The target is an actinomycete protein annotated as an acetyl-CoA carboxylase biotin carboxylase subunit/minimal polyketide synthase acyl carrier protein, and the sequence here may be one domain of it. The site is a largely helical surface, and the binder is a 126-residue nanobody.

Target sequence: MRFTIDDLMQLLVSKVGLPSDMRTQDPGKTFGDLGLDSLAFLQLQSELQEAYGFELPDDRPLAFSVGDMTAAINERLSRDEEPAA

Starting nanobody: EVQLVESGGGLVQPGGSLRLSCAASGRLRGIAALAWFRQAPGQEREFVAGIDRLTDKTLYADSVRGRFTNSRDNSKNTLYLQMNSLRAEDTAVYYCAASSRPLGEGGIDPDSVDYWGQGTLVTVSS

In silico complex, binder last:
Amino acid sequence: MRFTIDDLMQLLVSKVGLPSDMRTQDPGKTFGDLGLDSLAFLQLQSELQEAYGFELPDDRPLAFSVGDMTAAINERLSRDEEPAA
Amino acid sequence: EVQLVESGGGLVQPGGSLRLSCAASGRLRGIAALAWFRQAPGQEREFVAGIDRLTDKTLYADSVRGRFTNSRDNSKNTLYLQMNSLRAEDTAVYYCAASSRPLGEGGIDPDSVDYWGQGTLVTVSS
């Protein structure tokens, strides 16, 4: 199973407040490039915690690219699917 | 602790429709997916439909695709299964399920389900 940039865009539109015309498929766009602020990032964290039970790194949230956010989510989902070897 | 309560089952004629509801309550933090399973007499429990709690992405078993629609109420953590064009083969006890694991390509492995509801009977018969 894979969490995609399209999944991230749908989540940002439906639950975080991204206008639908700001959707992107460019993995290099950052959270800040989408016009979202620190409060929007906290909302994203809340949604991730509520459903998936984890948080993303938050040291520079507005500089976090959508590609890197998607990769971080997938990395965390892979840890939950695989027992420690 | 998560509690799942199904409702909406009943007797319906072939070609008819029913809508099932599953009210999810309790500590839902970390529940990644909600799903419907069903078990017909003498059969194993089978995945019917699932929804990801974060993305609202849905997945359907091949046997119900195009006839059943899975959805949820964002404000109440209620999962719905709209069942249209019902057939005798759809007769089963329908279970709501909650899993800490996200949906896979084949749905949810029943062995990985963390919480089950009590079930609601759907009978499709003339």
């Amino acid at each position: 199973m894979r969490f995609t940039i399209d999944d991230l865009m749908q989540l940002l539109v439906s639950k975080v407040g991204l206008p639908s015309d700001m959707r992107t498929q460019d993995p290099g766009k950052t959270f800040g490039d989408l016009g979202l602020d620190s409060l929007a990032f906290l909302q994203l964290q809340s949604e991730l915690q509520e459903a998936y039970g984890f948080e993303l790194p938050d040291d520079r949230p507005l500089a976090f690219s959508v590609g890197d956010m998607t990769a971080a989510i997938n990395e965390r989902l892979s840890r939950d699917e695989e027992p420690a070897a | 602790e998560v509690q799942l309560v199904e409702s909406g089952g009943g007797l319906v004629q072939p070609g008819g429709s029913l809508r099932l509801s599953c009210a999810a309550s309790g500590r839902l933090r970390g529940i990644a997916a909600l799903a419907w399973f069903r078990q017909a007499p003498g059969q194993e429990r089978e995945f019917v439909a699932g929804i990801d709690r974060l993305t609202d992405k849905t997945l359907y078993a091949d046997s119900v695709r195009g006839r059943f629609t899975n959805s949820r109420d964002n404000s109440k953590n209620t999962l719905y299964l709209q069942m249209n064009s019902l057939r005798a083969e759809d007769t089963a006890v329908y279970y709501c399920a909650a899993s800490s694991r996200p949906l896979g390509e084949g749905g949810i492995d029943p062995d990985s389900v963390d919480y089950w509801g009590q079930g609601t009977l759907v009978t499709v018969s003339s």

Residues are numbered sequentially along each chain, not by an antibody scheme. All structures and binding effects are model predictions, and experiments might show otherwise.

The site combines the target's hydrophobic Phe3, Leu11, Ala51, Tyr52 and Leu77 with its charged Arg2, Asp7, Lys15 and Glu50. The starting nanobody, our first lead, meets it with all three binding loops, CDR1 to CDR3.

## Design 1: K57F

Lys57 in CDR2 forms a salt bridge with target Asp7. With phenylalanine there, the nanobody is predicted to be a far worse binder. No reliable complex emerges, plausibly because an uncharged ring cannot pair with the carboxylate.

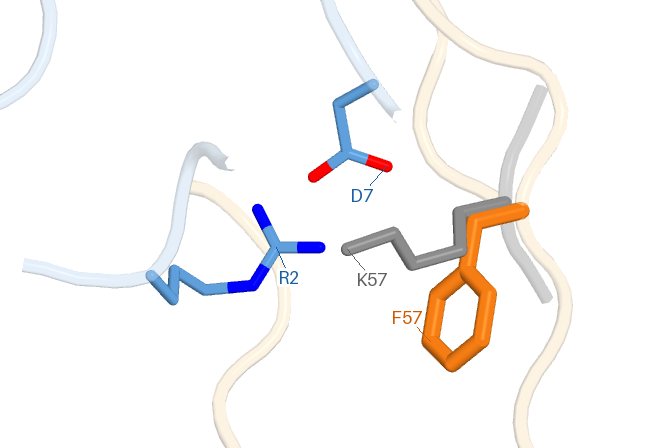
K57F beside target Arg2 and Asp7, with the old side chain gray, the new one orange and target residues blue. In every panel, a dashed line is a polar contact in that particular model; the discussion ignores those that don't recur across predictions.

## Design 2: R101I/E105D

In CDR3, Arg101 hydrogen-bonds to the backbone of target Asp80 and Glu81, while Glu105 has no lasting contact. Relative to the current lead, the pair makes the predicted interaction stronger, and both substitutions are carried forward. Ile101 gives up those bonds and only grazes target Arg2, and Asp105 remains free, so the contacts do not explain the gain.

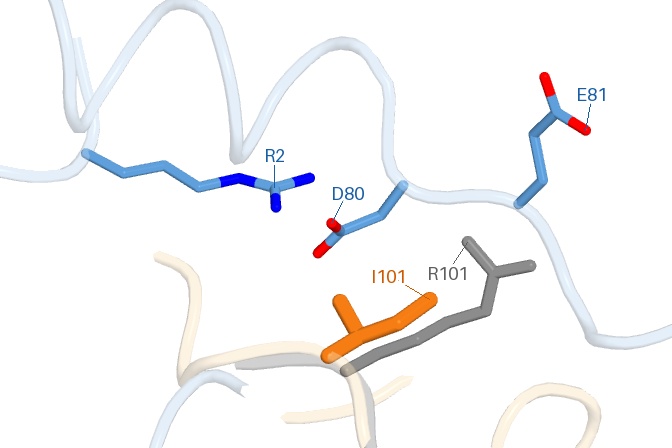
R101I with target Arg2, Asp80 and Glu81.

## Design 3: D56W

Asp56 in CDR2 lightly brushes target Lys15. According to the structural model, tryptophan here greatly decreases binding. Trp56 finds no steady partner, and hydrogen bonds are lost from the backbones of binder Arg53 and Leu54 to Lys15, and of binder Ile31 to target Ala51. The small, acidic aspartate may shape the loop and hold the lysine nearby.

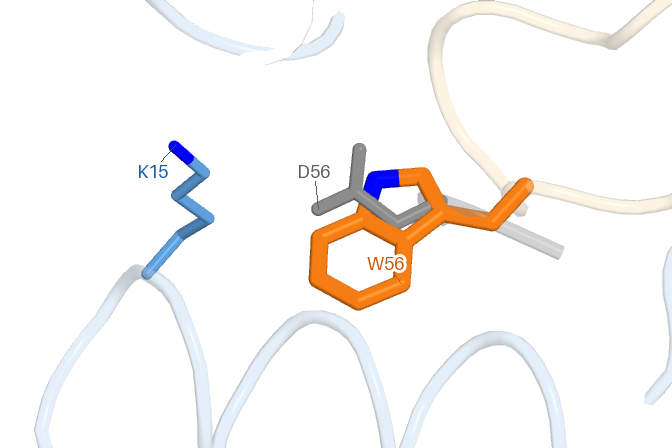
D56W with target Lys15.

## Design 4: I101E/P102F

Binder Ile101 grazes target Arg2, and Pro102 rests against target Tyr52 and Leu77. Predicted affinity following I101E/P102F turns out lower. Glu101 engages nothing consistently and Phe102 keeps proline's partners, but binder Leu54 loses target Phe3 and Leu48, and Ile31 loses its backbone bond. The larger ring may shift the nanobody, although neither substitution is tested alone.

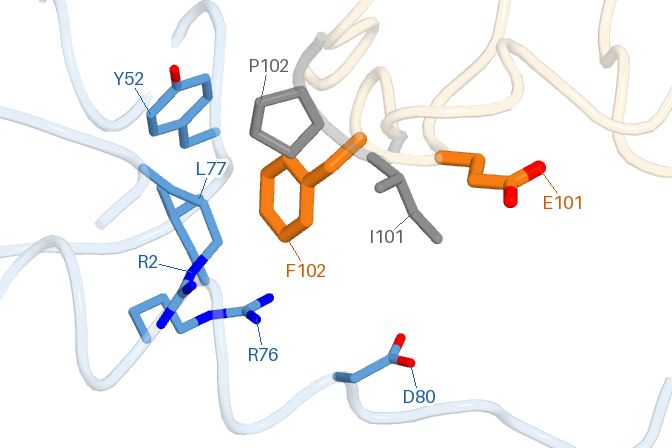
I101E/P102F with target Arg2, Tyr52, Arg76, Leu77 and Asp80.

## Design 5: I31Y

Ile31 in CDR1 shares a backbone hydrogen bond with target Ala51. Replacing it with tyrosine is, by prediction, probably a neutral change. The bond survives, as suits a contact that needs no particular side chain. Binder Arg29 gains packing against target Glu50, while Pro102 loses target Tyr52. Design 2 remains the current lead.

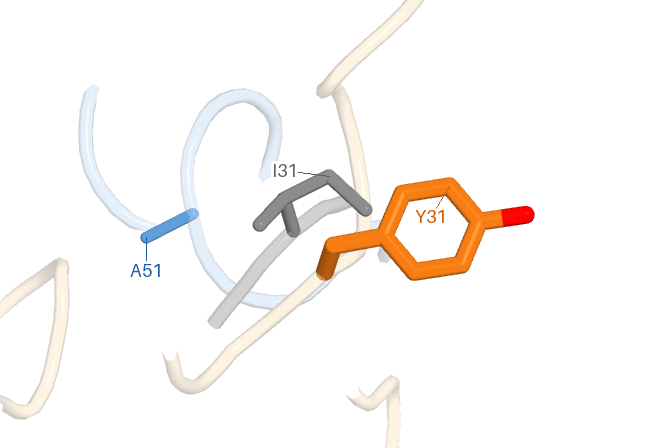
I31Y with target Ala51.

## Design 6: G30D

Gly30 in CDR1 bonds, backbone to backbone, with target Glu50. Compared with the current lead, G30D makes the modelled interaction much weaker. The nanobody cannot be placed with confidence. Such a close approach may leave no room for a side chain, particularly an acidic one near a glutamate.

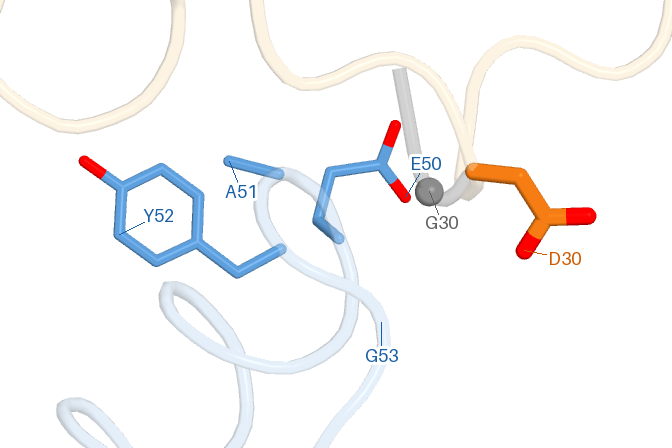
G30D, laid onto the earlier design's pose, with target Glu50, Ala51, Tyr52 and Gly53.

## Design 7: L54I

Leu54 in CDR2 nestles among target Phe3, Leu11, Glu47, Leu48, Ala51 and Tyr52, and its backbone bonds to Lys15. In the structural model, isoleucine sharply decreases binding. No dependable binding arrangement is found. Isoleucine is similarly hydrophobic but branches closer to the backbone, which suggests that this pocket selects for shape.

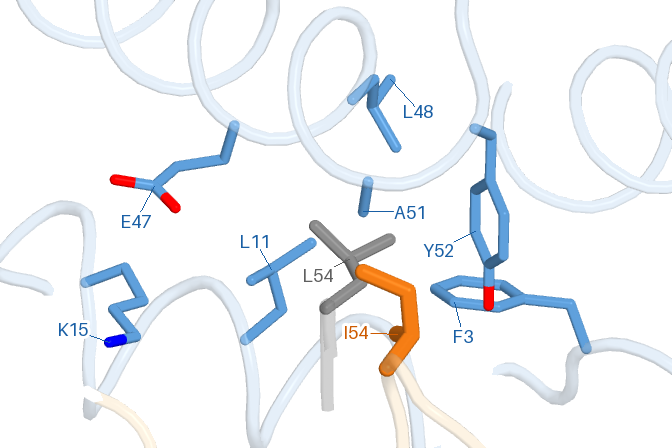
L54I with target Phe3, Leu11, Lys15, Glu47, Leu48, Ala51 and Tyr52.

## Design 8: L28K/A32V/P102V

Binder Leu28 skims target Glu50, and Ala32 shares a backbone bond with target Ala51. Both Ala32 and Pro102 lie against target Tyr52, with the proline also reaching Leu77. Computed affinity after these substitutions turns out far lower. The complex is poorly defined; valine may crowd Tyr52 from either position, but the effects cannot be separated.

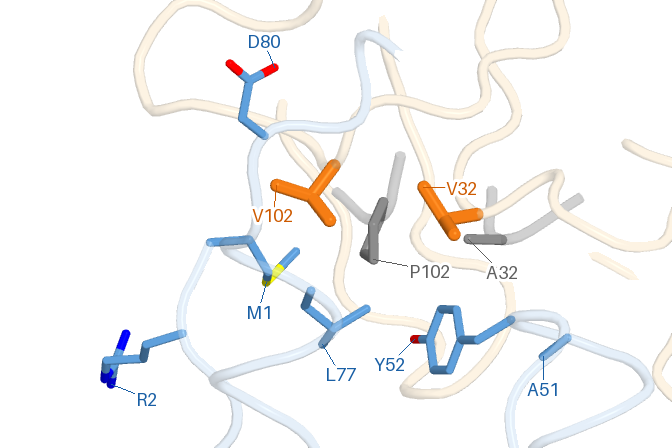
A32V and P102V with target Met1, Arg2, Ala51, Tyr52, Leu77 and Asp80.

## Design 9: R29Q/T55F

Arg29 in CDR1 leans on target Gln49, and Thr55 in CDR2 on target Phe3. The variant is expected to be a much worse binder. The model settles on no convincing complex. Phenylalanine may be too bulky beside Phe3, though losing the arginine could also matter.

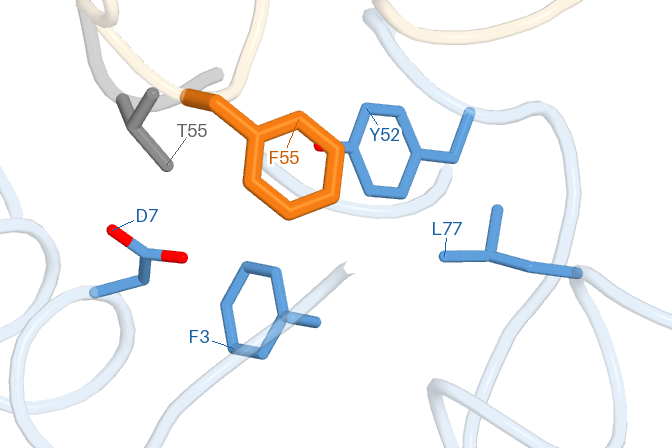
T55F, laid onto the earlier design's pose, with target Phe3, Asp7, Tyr52 and Leu77.

## Design 10: G104L

Gly104 in CDR3 has no persistent contact with the target. Relative to the current lead, leucine makes the predicted interaction stronger, and this design takes over as lead. Leu104 settles against target Arg2 and Phe3. The added nonpolar contact apparently outweighs the loss of hydrogen bonds from binder Ile31 and Arg53 to the backbone of target Ala51 and Glu50, respectively.

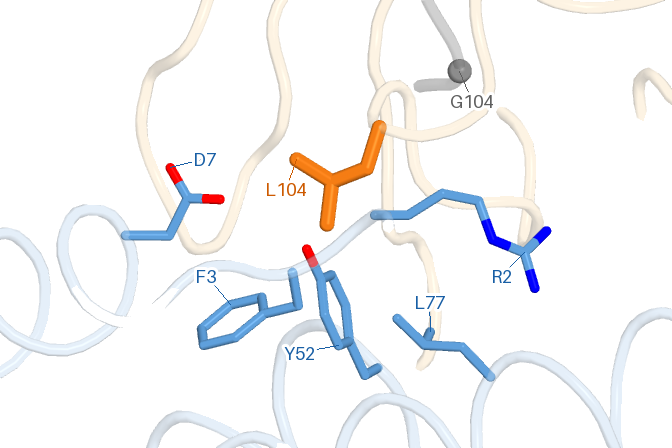
G104L with target Arg2, Phe3, Asp7, Tyr52 and Leu77.

## Design 11: I31Y/G106R/S112E

Binder Ile31 now only brushes target Glu50 and Ala51, while Gly106 and Ser112 in CDR3 lack steady contacts. According to the structural model, the combination increases binding, and it becomes the current lead. Tyr31 grazes Ala51, the other new residues stay free, and binder Arg53 regains its bond to the Glu50 backbone. An indirect effect on loop shape is possible. I31Y was neutral in an earlier background, and no single substitution can be credited.

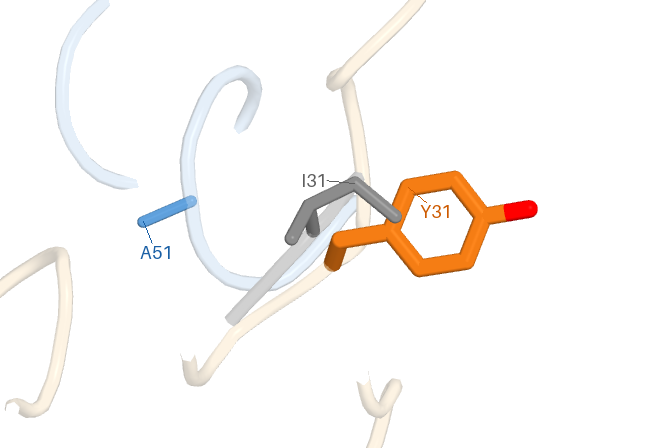
I31Y beside target Ala51.

## Design 12: Y31F/T55S

Binder Tyr31 just reaches target Ala51, and Thr55 sits against target Phe3 and Asp7. Predicted affinity following Y31F/T55S turns out much lower. Ser55 keeps Asp7 but loses Phe3, and binder Leu54 loses its bond to target Lys15. Phe31 gains a backbone bond to Ala51, and binder Pro102 and Asp105 make polar contacts with target Arg2, yet these do not compensate. Threonine's methyl group may matter, though so might tyrosine's hydroxyl.

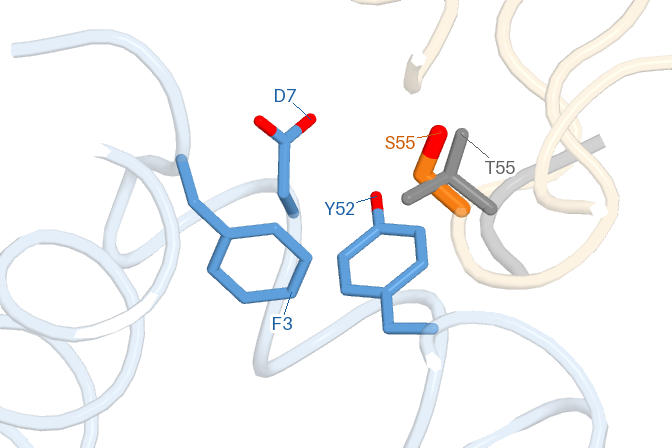
T55S with target Phe3, Asp7 and Tyr52.

## Design 13: D109S

Asp109 in CDR3 makes no stable target contact. Serine here is computed to be a roughly neutral change, and it is not kept. Ser109 is equally unengaged. Target Arg2 gains a hydrogen bond to the binder's Pro102 backbone and a salt bridge with its Asp105, apparently to little benefit.

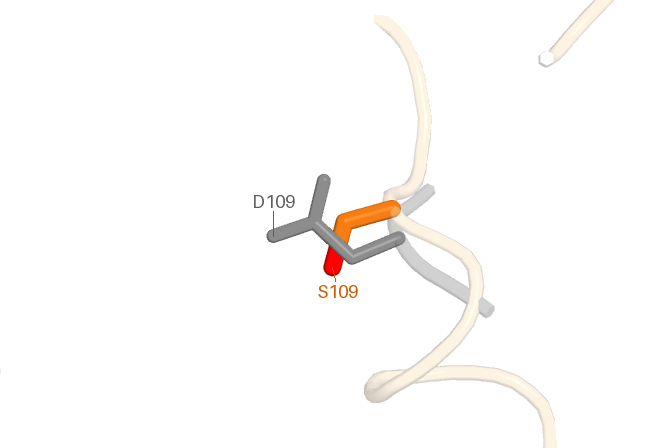
D109S, with no target residue close enough to be drawn.

## Design 14: G107A

Gly107 in CDR3 also lacks a regular partner on the target. Against the current lead, alanine makes the modelled interaction neither stronger nor weaker, so Design 11 stands. Binder Pro102 again bonds to target Arg2, but Ala107 stays out of contact, which probably explains why its methyl group is tolerated.

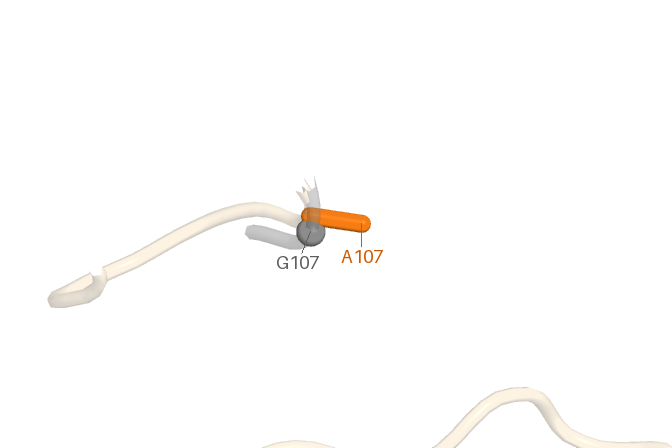
G107A, with no target residue near enough to show.

## Design 15: L28G/L54F

Binder Leu28 skims target Glu50, while Leu54 fills the pocket around target Leu11 and Tyr52. The structural model indicates that L28G/L54F greatly decreases binding. It yields no trustworthy complex. A poor fit for phenylalanine would agree with the shape preference inferred from L54I, although glycine may also loosen CDR1.

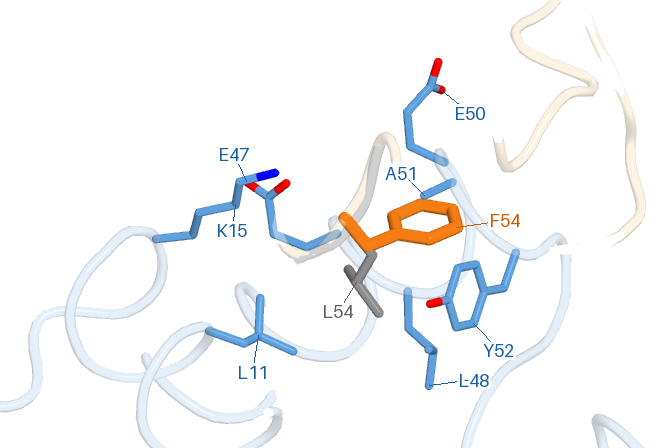
L54F, laid onto the earlier design's pose, with target Leu11, Lys15, Glu47, Leu48, Glu50, Ala51 and Tyr52.

## Design 16: L104D

In the current lead, Leu104 lies against target Phe3. Computed affinity following L104D turns out far lower. Asp104 trades that packing for a salt bridge with target Arg2. The ion pair probably cannot repay the lost hydrophobic contact and the cost of bringing a charge near a nonpolar patch.

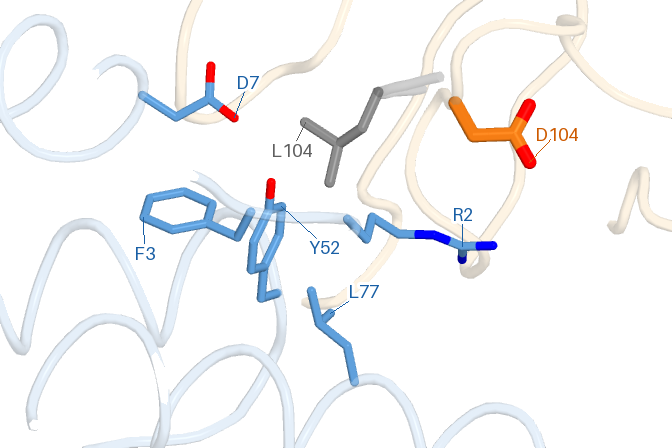
L104D with target Arg2, Phe3, Asp7, Tyr52 and Leu77.

## Design 17: R53I

Arg53 in CDR2 holds target Glu50 by a salt bridge and a hydrogen bond to its backbone, while its own backbone bonds to target Lys15. The isoleucine variant is predicted to be a far worse binder. Its position on the target is uncertain, presumably because a short, nonpolar side chain offers Glu50 neither charge nor a hydrogen-bond donor.

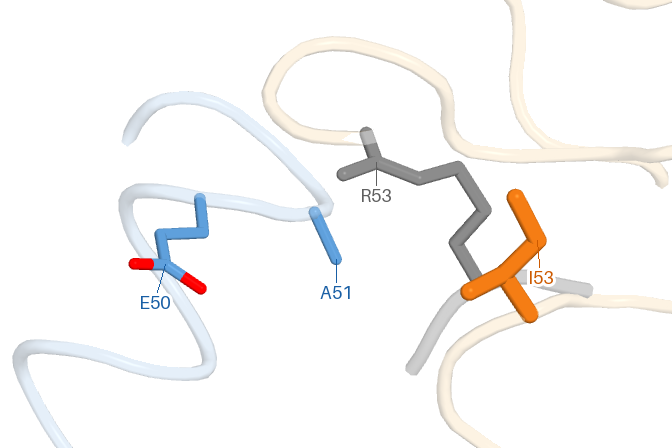
R53I with target Glu50 and Ala51.

## The resulting nanobody

The best design overall is Design 11, which carries I31Y/R101I/G104L/E105D/G106R/S112E. It is predicted to bind far better than the start, with a confidently modelled interface.

Final sequence: EVQLVESGGGLVQPGGSLRLSCAASGRLRGYAALAWFRQAPGQEREFVAGIDRLTDKTLYADSVRGRFTNSRDNSKNTLYLQMNSLRAEDTAVYYCAASSIPLLDRGIDPDEVDYWGQGTLVTVSS

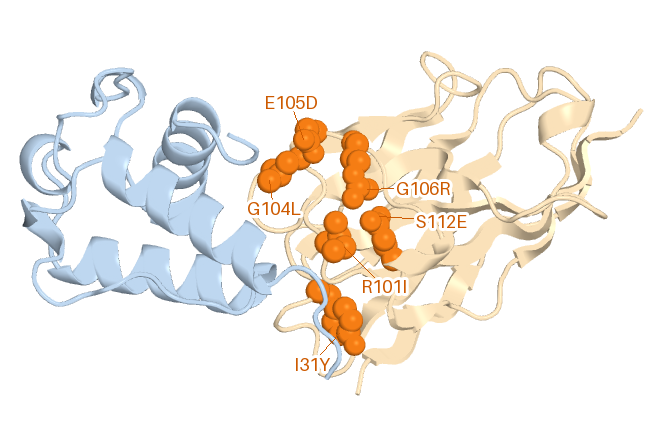
The final complex, with the target pale blue, the binder pale orange and side chains that differ from the start as orange spheres.

The predictions favor an interface centered on CDR2, with leucine at binder position 54 in the target's hydrophobic pocket. Around it, they favor positive side chains at 53 and 57 for target Glu50 and Asp7, aspartate at 56, and probably threonine at 55. In CDR1 they favor Gly30 and, less certainly, Ala32, small residues that let the backbones meet. In CDR3, leucine at 104 suits target Phe3, while the case for Pro102 against target Tyr52 and Leu77 rests on combined substitutions.

Binder positions 31, 107 and 109 appear more tolerant. The predictions argue against reshaping Leu54, replacing charged CDR2 residues with hydrophobic ones, or placing aspartate at 30 or 104. They also disfavor giving up packing against target Phe3 for polar contacts with its neighbor Arg2.